Antibody Fv variants against an ABM domain-containing protein

This site asks one binder to satisfy different kinds of chemistry. Its helices, strands and loops mix nonpolar side chains with hydroxyls, charges and backbone groups, which need new partners when they lose their water. The target is an ABM domain-containing protein from Actinomycetota.

Target sequence: MIVVAKPALLAKLTAKDGQRDALLSVIADLGMRNVSGETGTEVYVAHKDQNDENVVWFYEMYSDNDALAAHGGSDAMKDFGRATGDYMSSRAELIFLEPVCAKGLEL

Starting Fv: VH: QVQLVQSGAEVKKPGASVKVSCKASGYNFATSELHWVRQAPGQGLEWMGWIIPIIGMTNYAQKVQGRVTMTADTSTSTAYMDLRSLRSDDTAVYYCARLDNNSKDTVWGQGTTVTVSS VL: DIVMTQTPLSLSVTPGQPASISCKSSQSFEHSYGGKFLYWYLQKPGQPPQLLIYEVSNRASGVPDRFSGSGSGTDFTLKISRVEAEDVGIYYCMQSPQYPFTFGQGTKVEIK

Backbone model:
Amino acid sequence: MIVVAKPALLAKLTAKDGQRDALLSVIADLGMRNVSGETGTEVYVAHKDQNDENVVWFYEMYSDNDALAAHGGSDAMKDFGRATGDYMSSRAELIFLEPVCAKGLEL
Amino acid sequence: QVQLVQSGAEVKKPGASVKVSCKASGYNFATSELHWVRQAPGQGLEWMGWIIPIIGMTNYAQKVQGRVTMTADTSTSTAYMDLRSLRSDDTAVYYCARLDNNSKDTVWGQGTTVTVSS
Amino acid sequence: DIVMTQTPLSLSVTPGQPASISCKSSQSFEHSYGGKFLYWYLQKPGQPPQLLIYEVSNRASGVPDRFSGSGSGTDFTLKISRVEAEDVGIYYCMQSPQYPFTFGQGTKVEIK
């Protein structure tokens, strides 16, 4: 029996000093609007890092690789990149994951 | 068993373009960064950029920004580096490589010699 | 850009003698997760580079224990306890977490 895992990732976004709340405002508004119609974007959660005041963590999970590619390559994500870029000190760092087990999510 | 196999040598004139291919096997090509590094004759290594194949995300070195396009085809596990407006100082061996934080699986292609001469 | 400076640029070594290569970065790597983003490569004549040392001090698979890496902050060292004929080539250090990834100028090791 072959179990096909949904693709997931962590994204680390590092804000410029003093600009994490502004970055989070763009995420809460534009970021969440962009994914609201994406049925293949199953999990999309932004977090504050509790020890580094400049850091936001995303956890993301997609229905399949096509959904991940559609989200990551979309014009909406380019617009999001432009809207968030002025608040960030570097490009997002991505860590691709294979989910193994979960509570609160359907794998 | 991780392998990166590159296309063959190219000779080009200034102002032309070159497209080097890199076929990957033995690892998860789609979600791993693939890097391009070049080495001019008798010189050291110069990082050119990377691509994450599945989303098409790229990061280019400033020196080649605007002249380079890196692409990937996940169905064939093949990456491409297209360098335009070639100059004589683009003469180099071009390598594709897996250079990310997974250092135990670091692998380099065999290199592709690109010669730019009038 | 982080500039990586290697010294010496060339070594001529009698077989069986030790060798030491220094790599100094223009700034410390900022991230607190151990700062282990320093790598050493060997490029043998006519070959692509091959990994020797990852994360400052870990030998890659198949690398003999005569190779060792050390360092912290901005100062890093590759040591070969006993140079052999097969060790001839150009050694490069590389930093990887900060873009652009940058290499030292290379250190050519030759047998005397």
């Amino acid at each position: 029996m072959i179990v096909v895992a949904k693709p997931a990732l962590l994204a680390k976004l590092t804000a410029k000093d003093g600009q994490r709340d502004a970055l989070l405002s763009v995420i809460a508004d534009l970021g969440m609007r962009n994914v609201s119609g994406e049925t293949g974007t199953e999990v999309y959660v932004a977090h504050k890092d509790q020890n580094d005041e400049n850091v936001v963590w995303f956890y993301e999970m997609y229905s399949d690789n096509d959904a991940l590619a559609a989200h990551g390559g979309s014009d909406a994500m380019k617009d999001f990149g432009r809207a968030t870029g002025d608040y960030m000190s570097s490009r997002a760092e991505l860590i691709f994951l294979e989910p193994v087990c979960a509570k609160g999510l359907e794998l | 068993q991780v392998q990166l196999v590159q296309s063959g040598a190219e000779v080009k004139k200034p102002g032309a373009s070159v497209k080097v291919s890199c076929k990957a096997s033995g690892y998860n090509f789609a979600t791993s960064e693939l890097h391009w590094v070049r080495q001019a004759p008798g010189q050291g290594l110069e990082w050119m950029g990377w691509i994450i194949p599945i989303i098409g995300m790229t990061n280019y070195a400033q020196k080649v920004q605007g002249r380079v396009t890196m692409t990937a085809d996940t169905s064939t596990s093949t990456a491409y580096m297209d360098l335009r407006s070639l100059r004589s100082d683009d003469t180099a061996v071009y390598y594709c490589a897996r250079l990310d934080n997974n250092s135990k699986d670091t692998v380099w292609g065999q290199g592709t010699t690109v010669t730019v001469s009038s | 850009d982080i500039v990586m400076t290697q010294t010496p640029l060339s070594l001529s070594v009698t077989p069986g003698q030790p060798a030491s290569i220094s790599c100094k970065s223009s700034q410390s790597f900022e991230h607190s997760y151990g700062g282990k983003f320093l790598y050493w490569y060997l490029q043998k004549p006519g070959q692509p580079p091959q990994l020797l040392i990852y994360e400052v001090s870990n030998r890659a698979s198949g690398v003999p224990d005569r190779f060792s890496g050390s360092g912290s902050g901005t100062d890093f060292t590759l040591k070969i306890s006993r140079v052999e004929a097969e060790d001839v080539g150009i050694y490069y250090c590389m930093q990887s977490p900060q873009y652009p990834f940058t290499f030292g100028q290379g250190t050519k090791v030759e047998i005397k």

All structures here are predicted, and every outcome is computed from their interfaces rather than measured. Binder residues are labelled VH or VL and numbered sequentially along each chain. Each mutant is made from, and compared with, the reference, meaning the best design so far. The first reference is the starting Fv, which has no reliable placement on the target.

(1) VH T31→V/I52→V alters CDR-H1 and CDR-H2, where neither original residue has assignable contacts. Predicted affinity decreases. The mutant cannot be placed reliably either, so the structure offers no explanation.

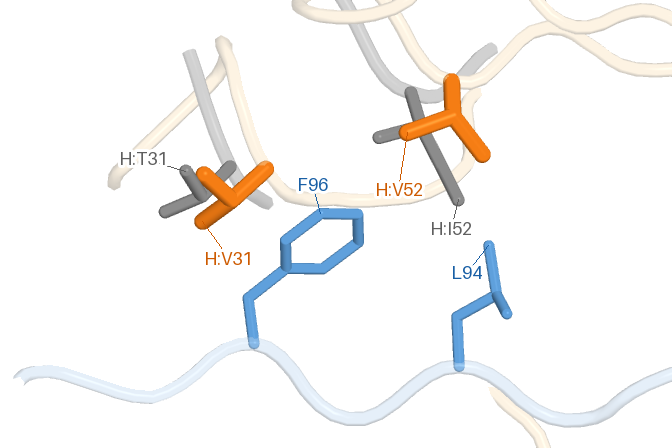
VH T31→V/I52→V near target L94 and F96, with old side chains gray, new ones orange and target residues blue. Throughout, dashed lines are the polar contacts of just the one model drawn; the description keeps to bonds found in a majority of the models.

(2) VH I52→Q/VL Y33→F adds an amide to CDR-H2 and removes a hydroxyl from CDR-L1, at positions with no established partners. The modelled interaction gets weaker. The pose remains uncertain, leaving the cause open.

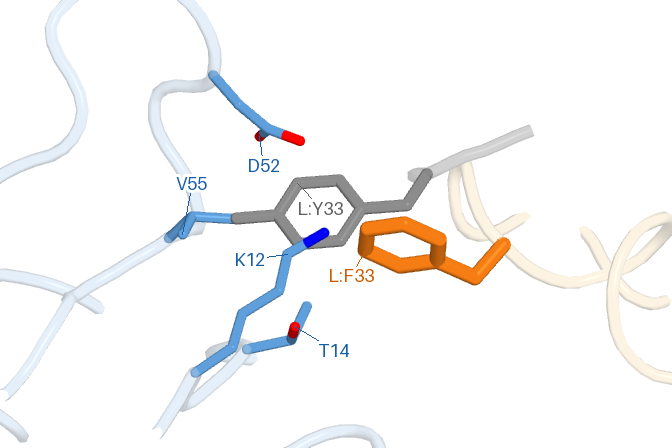
VL Y33→F near target K12, T14, D52 and V55, with the old binder superimposed on the new pose.

(3) VH I52→L/I54→M reshapes two nonpolar CDR-H2 residues whose contacts are undefined. The pair is computed to be unfavorable. Again there is no dependable pose to interpret.

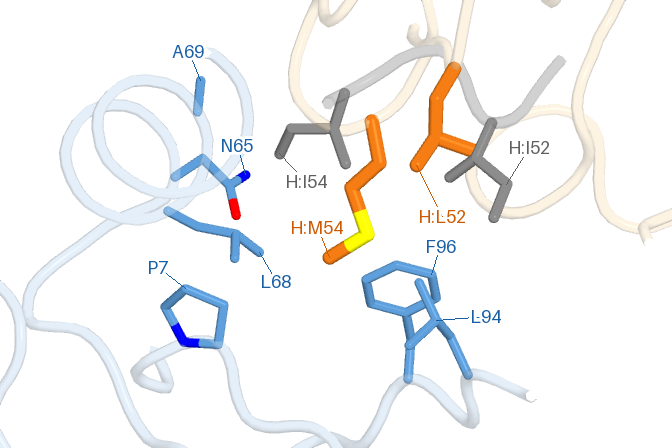
VH I52→L/I54→M near target N65, L68, L94 and F96.

(4) VH I55→M replaces another CDR-H2 isoleucine with undefined contacts. Predicted affinity increases greatly, and this mutant becomes the reference. The methionine rests against target L68, G72 and F96, and its backbone hydrogen-bonds to that of target G73. A flexible, unbranched, nonpolar side chain probably fits this patch between helix and strand better than isoleucine does.

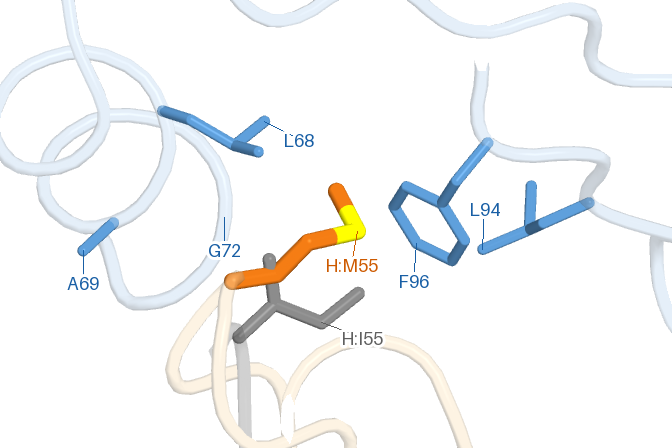
VH I55→M among target L68, A69, G72, L94 and F96.

(5) VH M55→L puts leucine in place of the methionine touching target L68, G72, G73 and F96. The modelled interaction gets much weaker. The Fv can no longer be placed with confidence. Leucine is also nonpolar and similar in size, which suggests that shape matters here: neither branched side chain reproduces the fit of methionine.

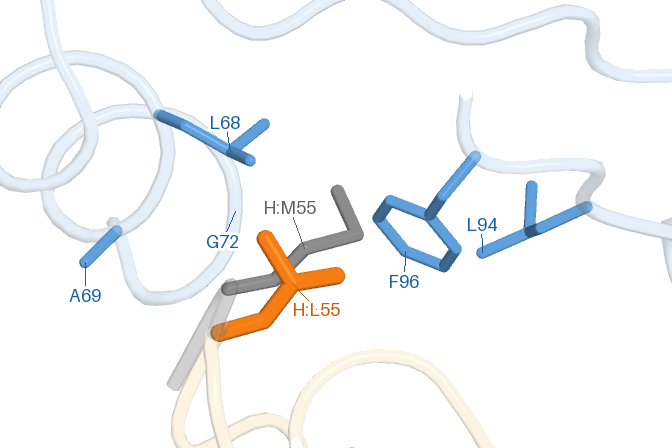
VH M55→L among target L68, A69, G72, L94 and F96.

(6) VH G56→A/VL Y99→D replaces a CDR-H2 glycine that grazes target G72 and G73 and a CDR-L3 tyrosine lying against target R91. The combination is computed to be favorable, and both replacements are kept. The alanine meets target A69, and the aspartate forms a salt bridge with target R91, although the VL S96 backbone loses its hydrogen bond to that arginine. Added packing, charge pairing or both could account for the gain.

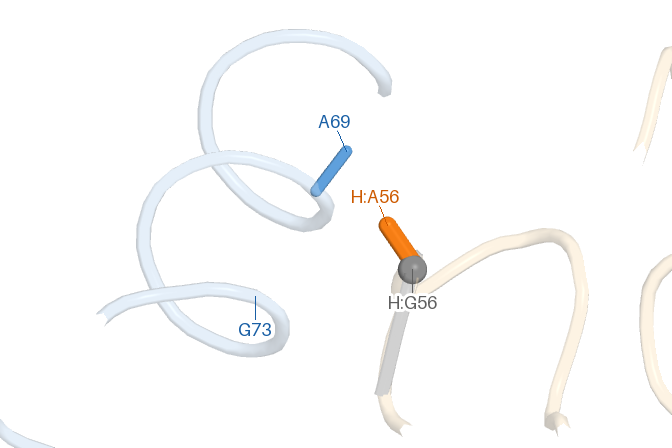
VH G56→A beside target A69 and G73.

(7) VH N101→Y/VL G34→L enlarges a CDR-H3 asparagine that only brushes target R91 and a CDR-L1 glycine with no consistent contact. Predicted affinity decreases. Yet the tyrosine lies against target R91 and E93 and hydrogen-bonds to the target L94 backbone, while the leucine reaches target S90. These added contacts do not explain the loss.

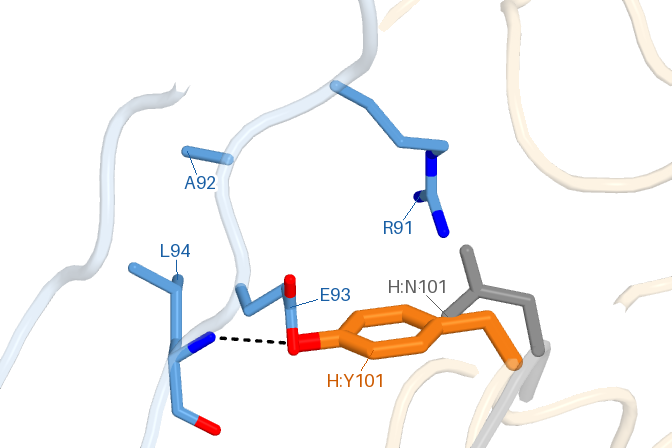
VH N101→Y beside target R91, A92, E93 and L94.

(8) VL P97→R/D99→Y replaces two partners of target R91: the proline shares a backbone hydrogen bond with it, and the aspartate a salt bridge. The result is a weaker modelled interaction. The new arginine bonds to the target S89 backbone, while VL Q98 stops doing so. The tyrosine touches and hydrogen-bonds to target R91, and the VL S96 bond returns. These neutral contacts may not repay the lost charge pair, though neither replacement is isolated.

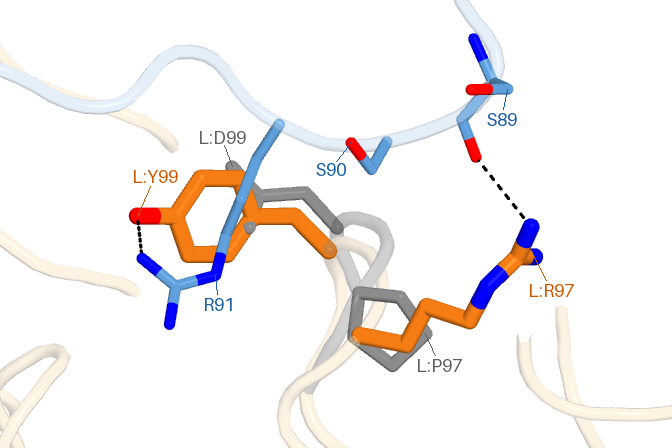
VL P97→R/D99→Y along target S89, S90 and R91.

(9) VL P97→R/Q98→F changes the same proline, bonded to the target R91 backbone, and a glutamine bonded to the target S89 backbone. Predicted affinity increases, and both replacements enter the reference. The arginine hydrogen-bonds to the backbone at both places and touches target S90. The phenylalanine covers target M88, S89 and S90, and VL F37 also reaches target S90. Broader coverage of this loop, with VL D99 retained, plausibly explains the pair's benefit.

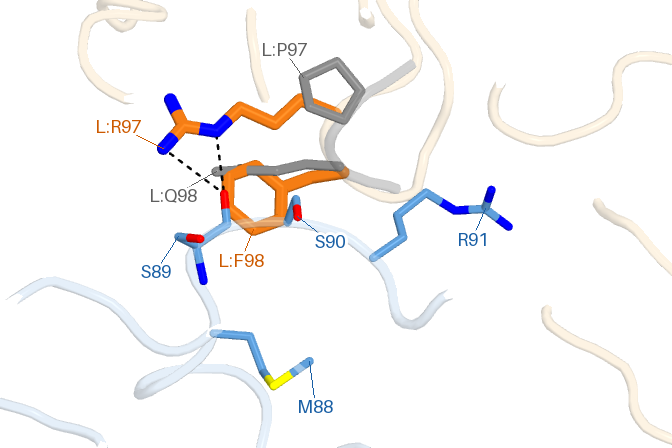
VL P97→R/Q98→F along target M88, S89, S90 and R91.

(10) VH A56→S adds a hydroxyl to the alanine resting on target A69. The modelled interaction is essentially unchanged, so the reference keeps alanine. Serine makes the same contact, suggesting that either small side chain fits against the helix.

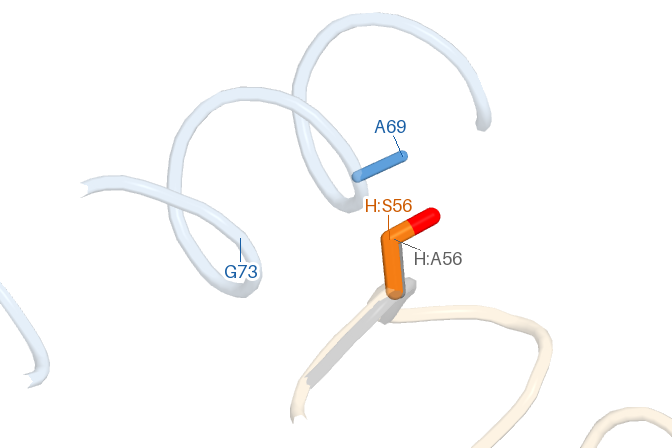
VH A56→S beside target A69 and G73.

(11) VH M55→K/VL K36→R replaces the methionine packed against target L68, G72 and F96, along with a CDR-L1 lysine lacking any regular partner. This mutant is computed to be strongly unfavorable. VH K55 still touches target L68 and G72 and keeps the backbone bond to target G73, but loses target F96. VL R36 gains no steady contact. The likelier cause is position 55, where lysine matches methionine's flexibility but brings a charge to a nonpolar patch.

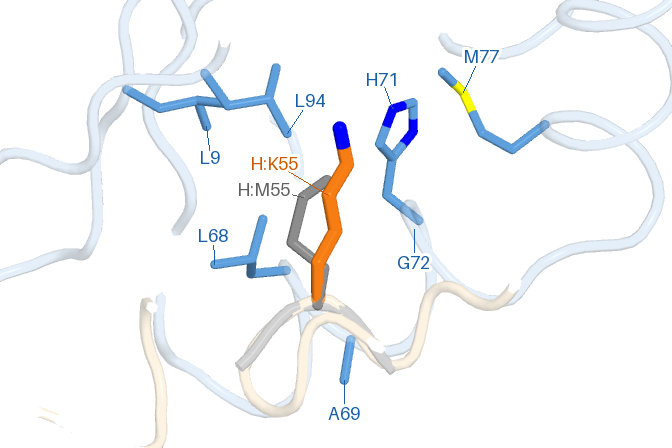
VH M55→K among target L68, H71, G72, M77 and L94.

(12) VL R97→N/F98→Y exchanges the two residues spanning the target loop from M88 to R91. Predicted affinity holds about level, and the reference stands. Asparagine preserves the arginine's contacts, so a positive charge seems unnecessary there. Tyrosine touches target S89 and bonds to its backbone, but leaves target M88 and S90. VL F37 also loses target S90, while VL D99 adds packing against target R91. The gains and losses may cancel.

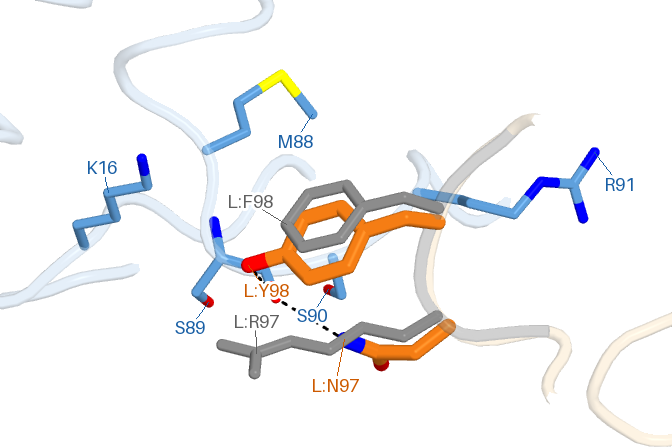
VL R97→N/F98→Y near target K16, M88, S89, S90 and R91.

(13) VH I54→L/VL F101→R alters an isoleucine contacting target N65, L68 and F96 and a CDR-L3 phenylalanine lying against target R91. The modelled interaction gets far weaker. Leucine keeps the same partners, whereas the new arginine presses its positive charge close to target R91. Repulsion or loss of the ring may outweigh that residue's new salt bridge with VH D100 and hydrogen bond with the VL S96 backbone. A cost from the leucine cannot be excluded.

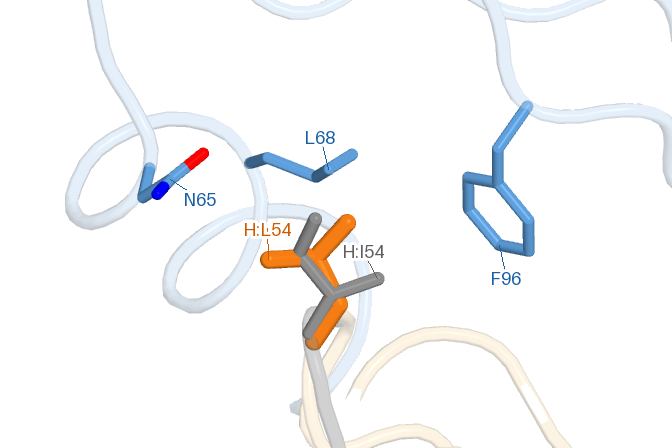
VH I54→L beside target N65, L68 and F96.

(14) VH T31→V/VL Y33→L replaces a threonine touching target F96 and a tyrosine that meets target T14 and hydrogen-bonds to target S89. The pair is computed to be roughly neutral and is not retained. Valine stays against target F96, while leucine gives up the tyrosine's contacts and only skims target D52. Either those contacts contribute little or the valine compensates.

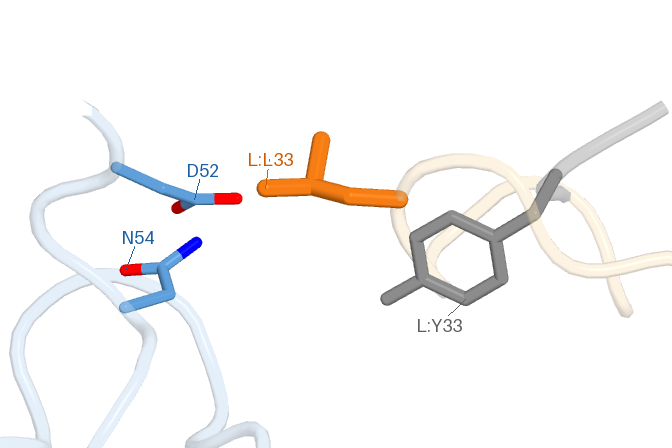
VL Y33→L near target D52 and N54, with the old binder superimposed on the new pose.

(15) VL H31→G/D99→Y removes a CDR-L1 histidine with no persistent contact and the aspartate paired with target R91. Predicted affinity decreases sharply. The tyrosine packs against and hydrogen-bonds to target R91, and the VL S96 bond reappears. However, the VH T58 backbone loses its bond to target K78, VL F37 leaves target S90, and VL F98 leaves target M88. As in mutant 8, the missing salt bridge is a likely contributor, though glycine may also loosen CDR-L1.

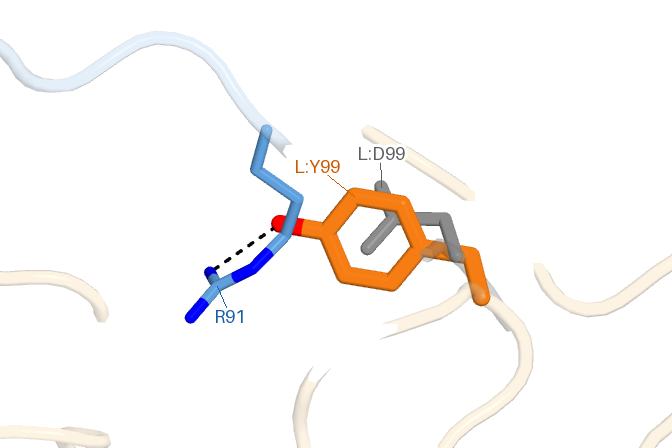
VL D99→Y beside target R91.

(16) VH N102→P replaces a CDR-H3 asparagine that has no stable contact with the target. Little changes in the modelled interaction, and the reference is kept. Proline makes no lasting contact either, which probably explains the tolerance.

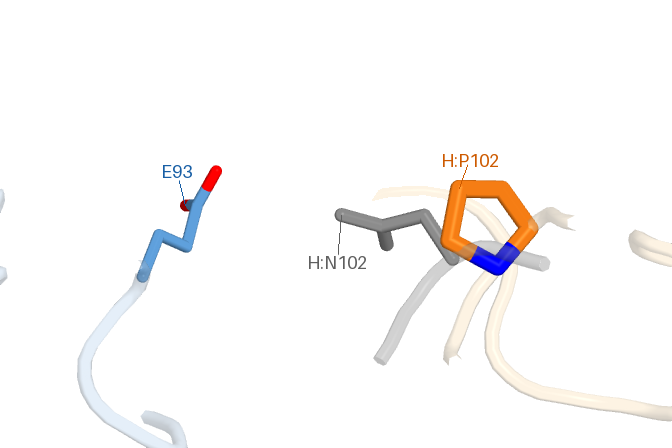
VH N102→P near target E93.

(17) VL F101→V shrinks the phenylalanine lying against target R91. The replacement is computed to be highly unfavorable. Valine scarcely reaches the arginine. VH I52 gains contact with target L94, and VL S96 and D99 add contacts with target R91, but the bonds from the VH T58 backbone to target K78 and from VL R97 to target S89 disappear, as does VL F37 packing. The ring probably both supports the arginine and steadies the surrounding interface, which would also fit mutant 13.

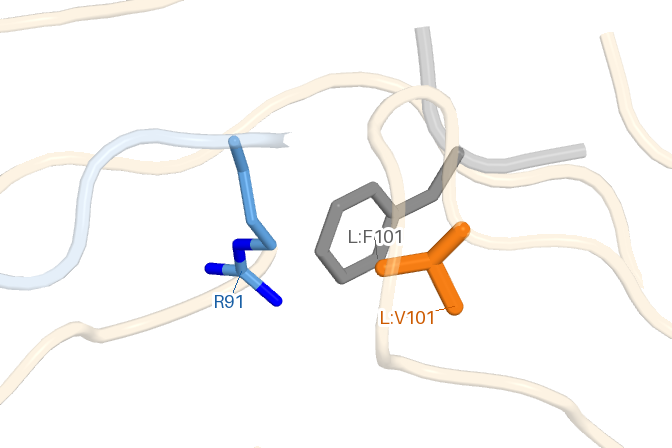
VL F101→V beside target R91.

The best design is mutant 9, carrying VH I55→M/G56→A and VL P97→R/Q98→F/Y99→D. Its interface is modelled with confidence, and its predicted affinity is far above that of the starting Fv.

Final Fv: VH: QVQLVQSGAEVKKPGASVKVSCKASGYNFATSELHWVRQAPGQGLEWMGWIIPIMAMTNYAQKVQGRVTMTADTSTSTAYMDLRSLRSDDTAVYYCARLDNNSKDTVWGQGTTVTVSS VL: DIVMTQTPLSLSVTPGQPASISCKSSQSFEHSYGGKFLYWYLQKPGQPPQLLIYEVSNRASGVPDRFSGSGSGTDFTLKISRVEAEDVGIYYCMQSRFDPFTFGQGTKVEIK

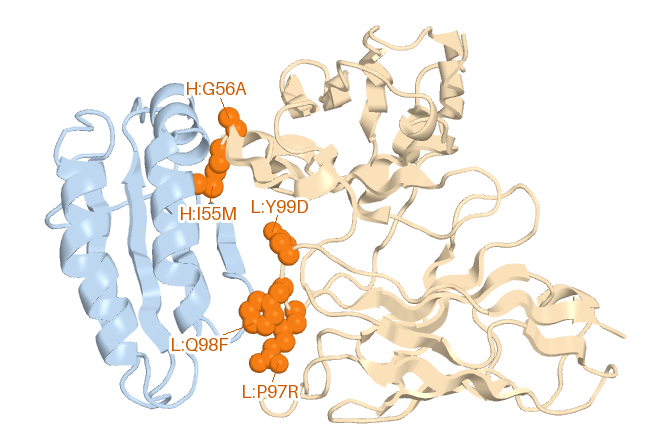
The final complex, with the target pale blue, the binder pale orange and side chains that differ from the start as orange spheres.

The predictions favor a binder that engages two regions. The largely nonpolar patch around target L68, G72 and F96 takes methionine at VH 55, flanked by packing from VH T31, I52, I54 and M57. A small residue at VH 56, alanine or serine, meets target A69, and VH T58 hydrogen-bonds to target K78.

On the loop from target M88 to R91, the predictions favor an aromatic ring at VL 101 and, on evidence from paired replacements only, aspartate at VL 99, which joins VH E33 in salt-bridging target R91. Arginine or asparagine at VL 97 bonds to the loop's backbone, beside an aromatic residue at VL 98. The computed results argue against branching or positive charge at VH 55, a small or cationic residue at VL 101, and trading the VL 99 salt bridge for tyrosine. Added bulk at VH 101 and VL 34 together is also disfavored, despite the contacts it creates.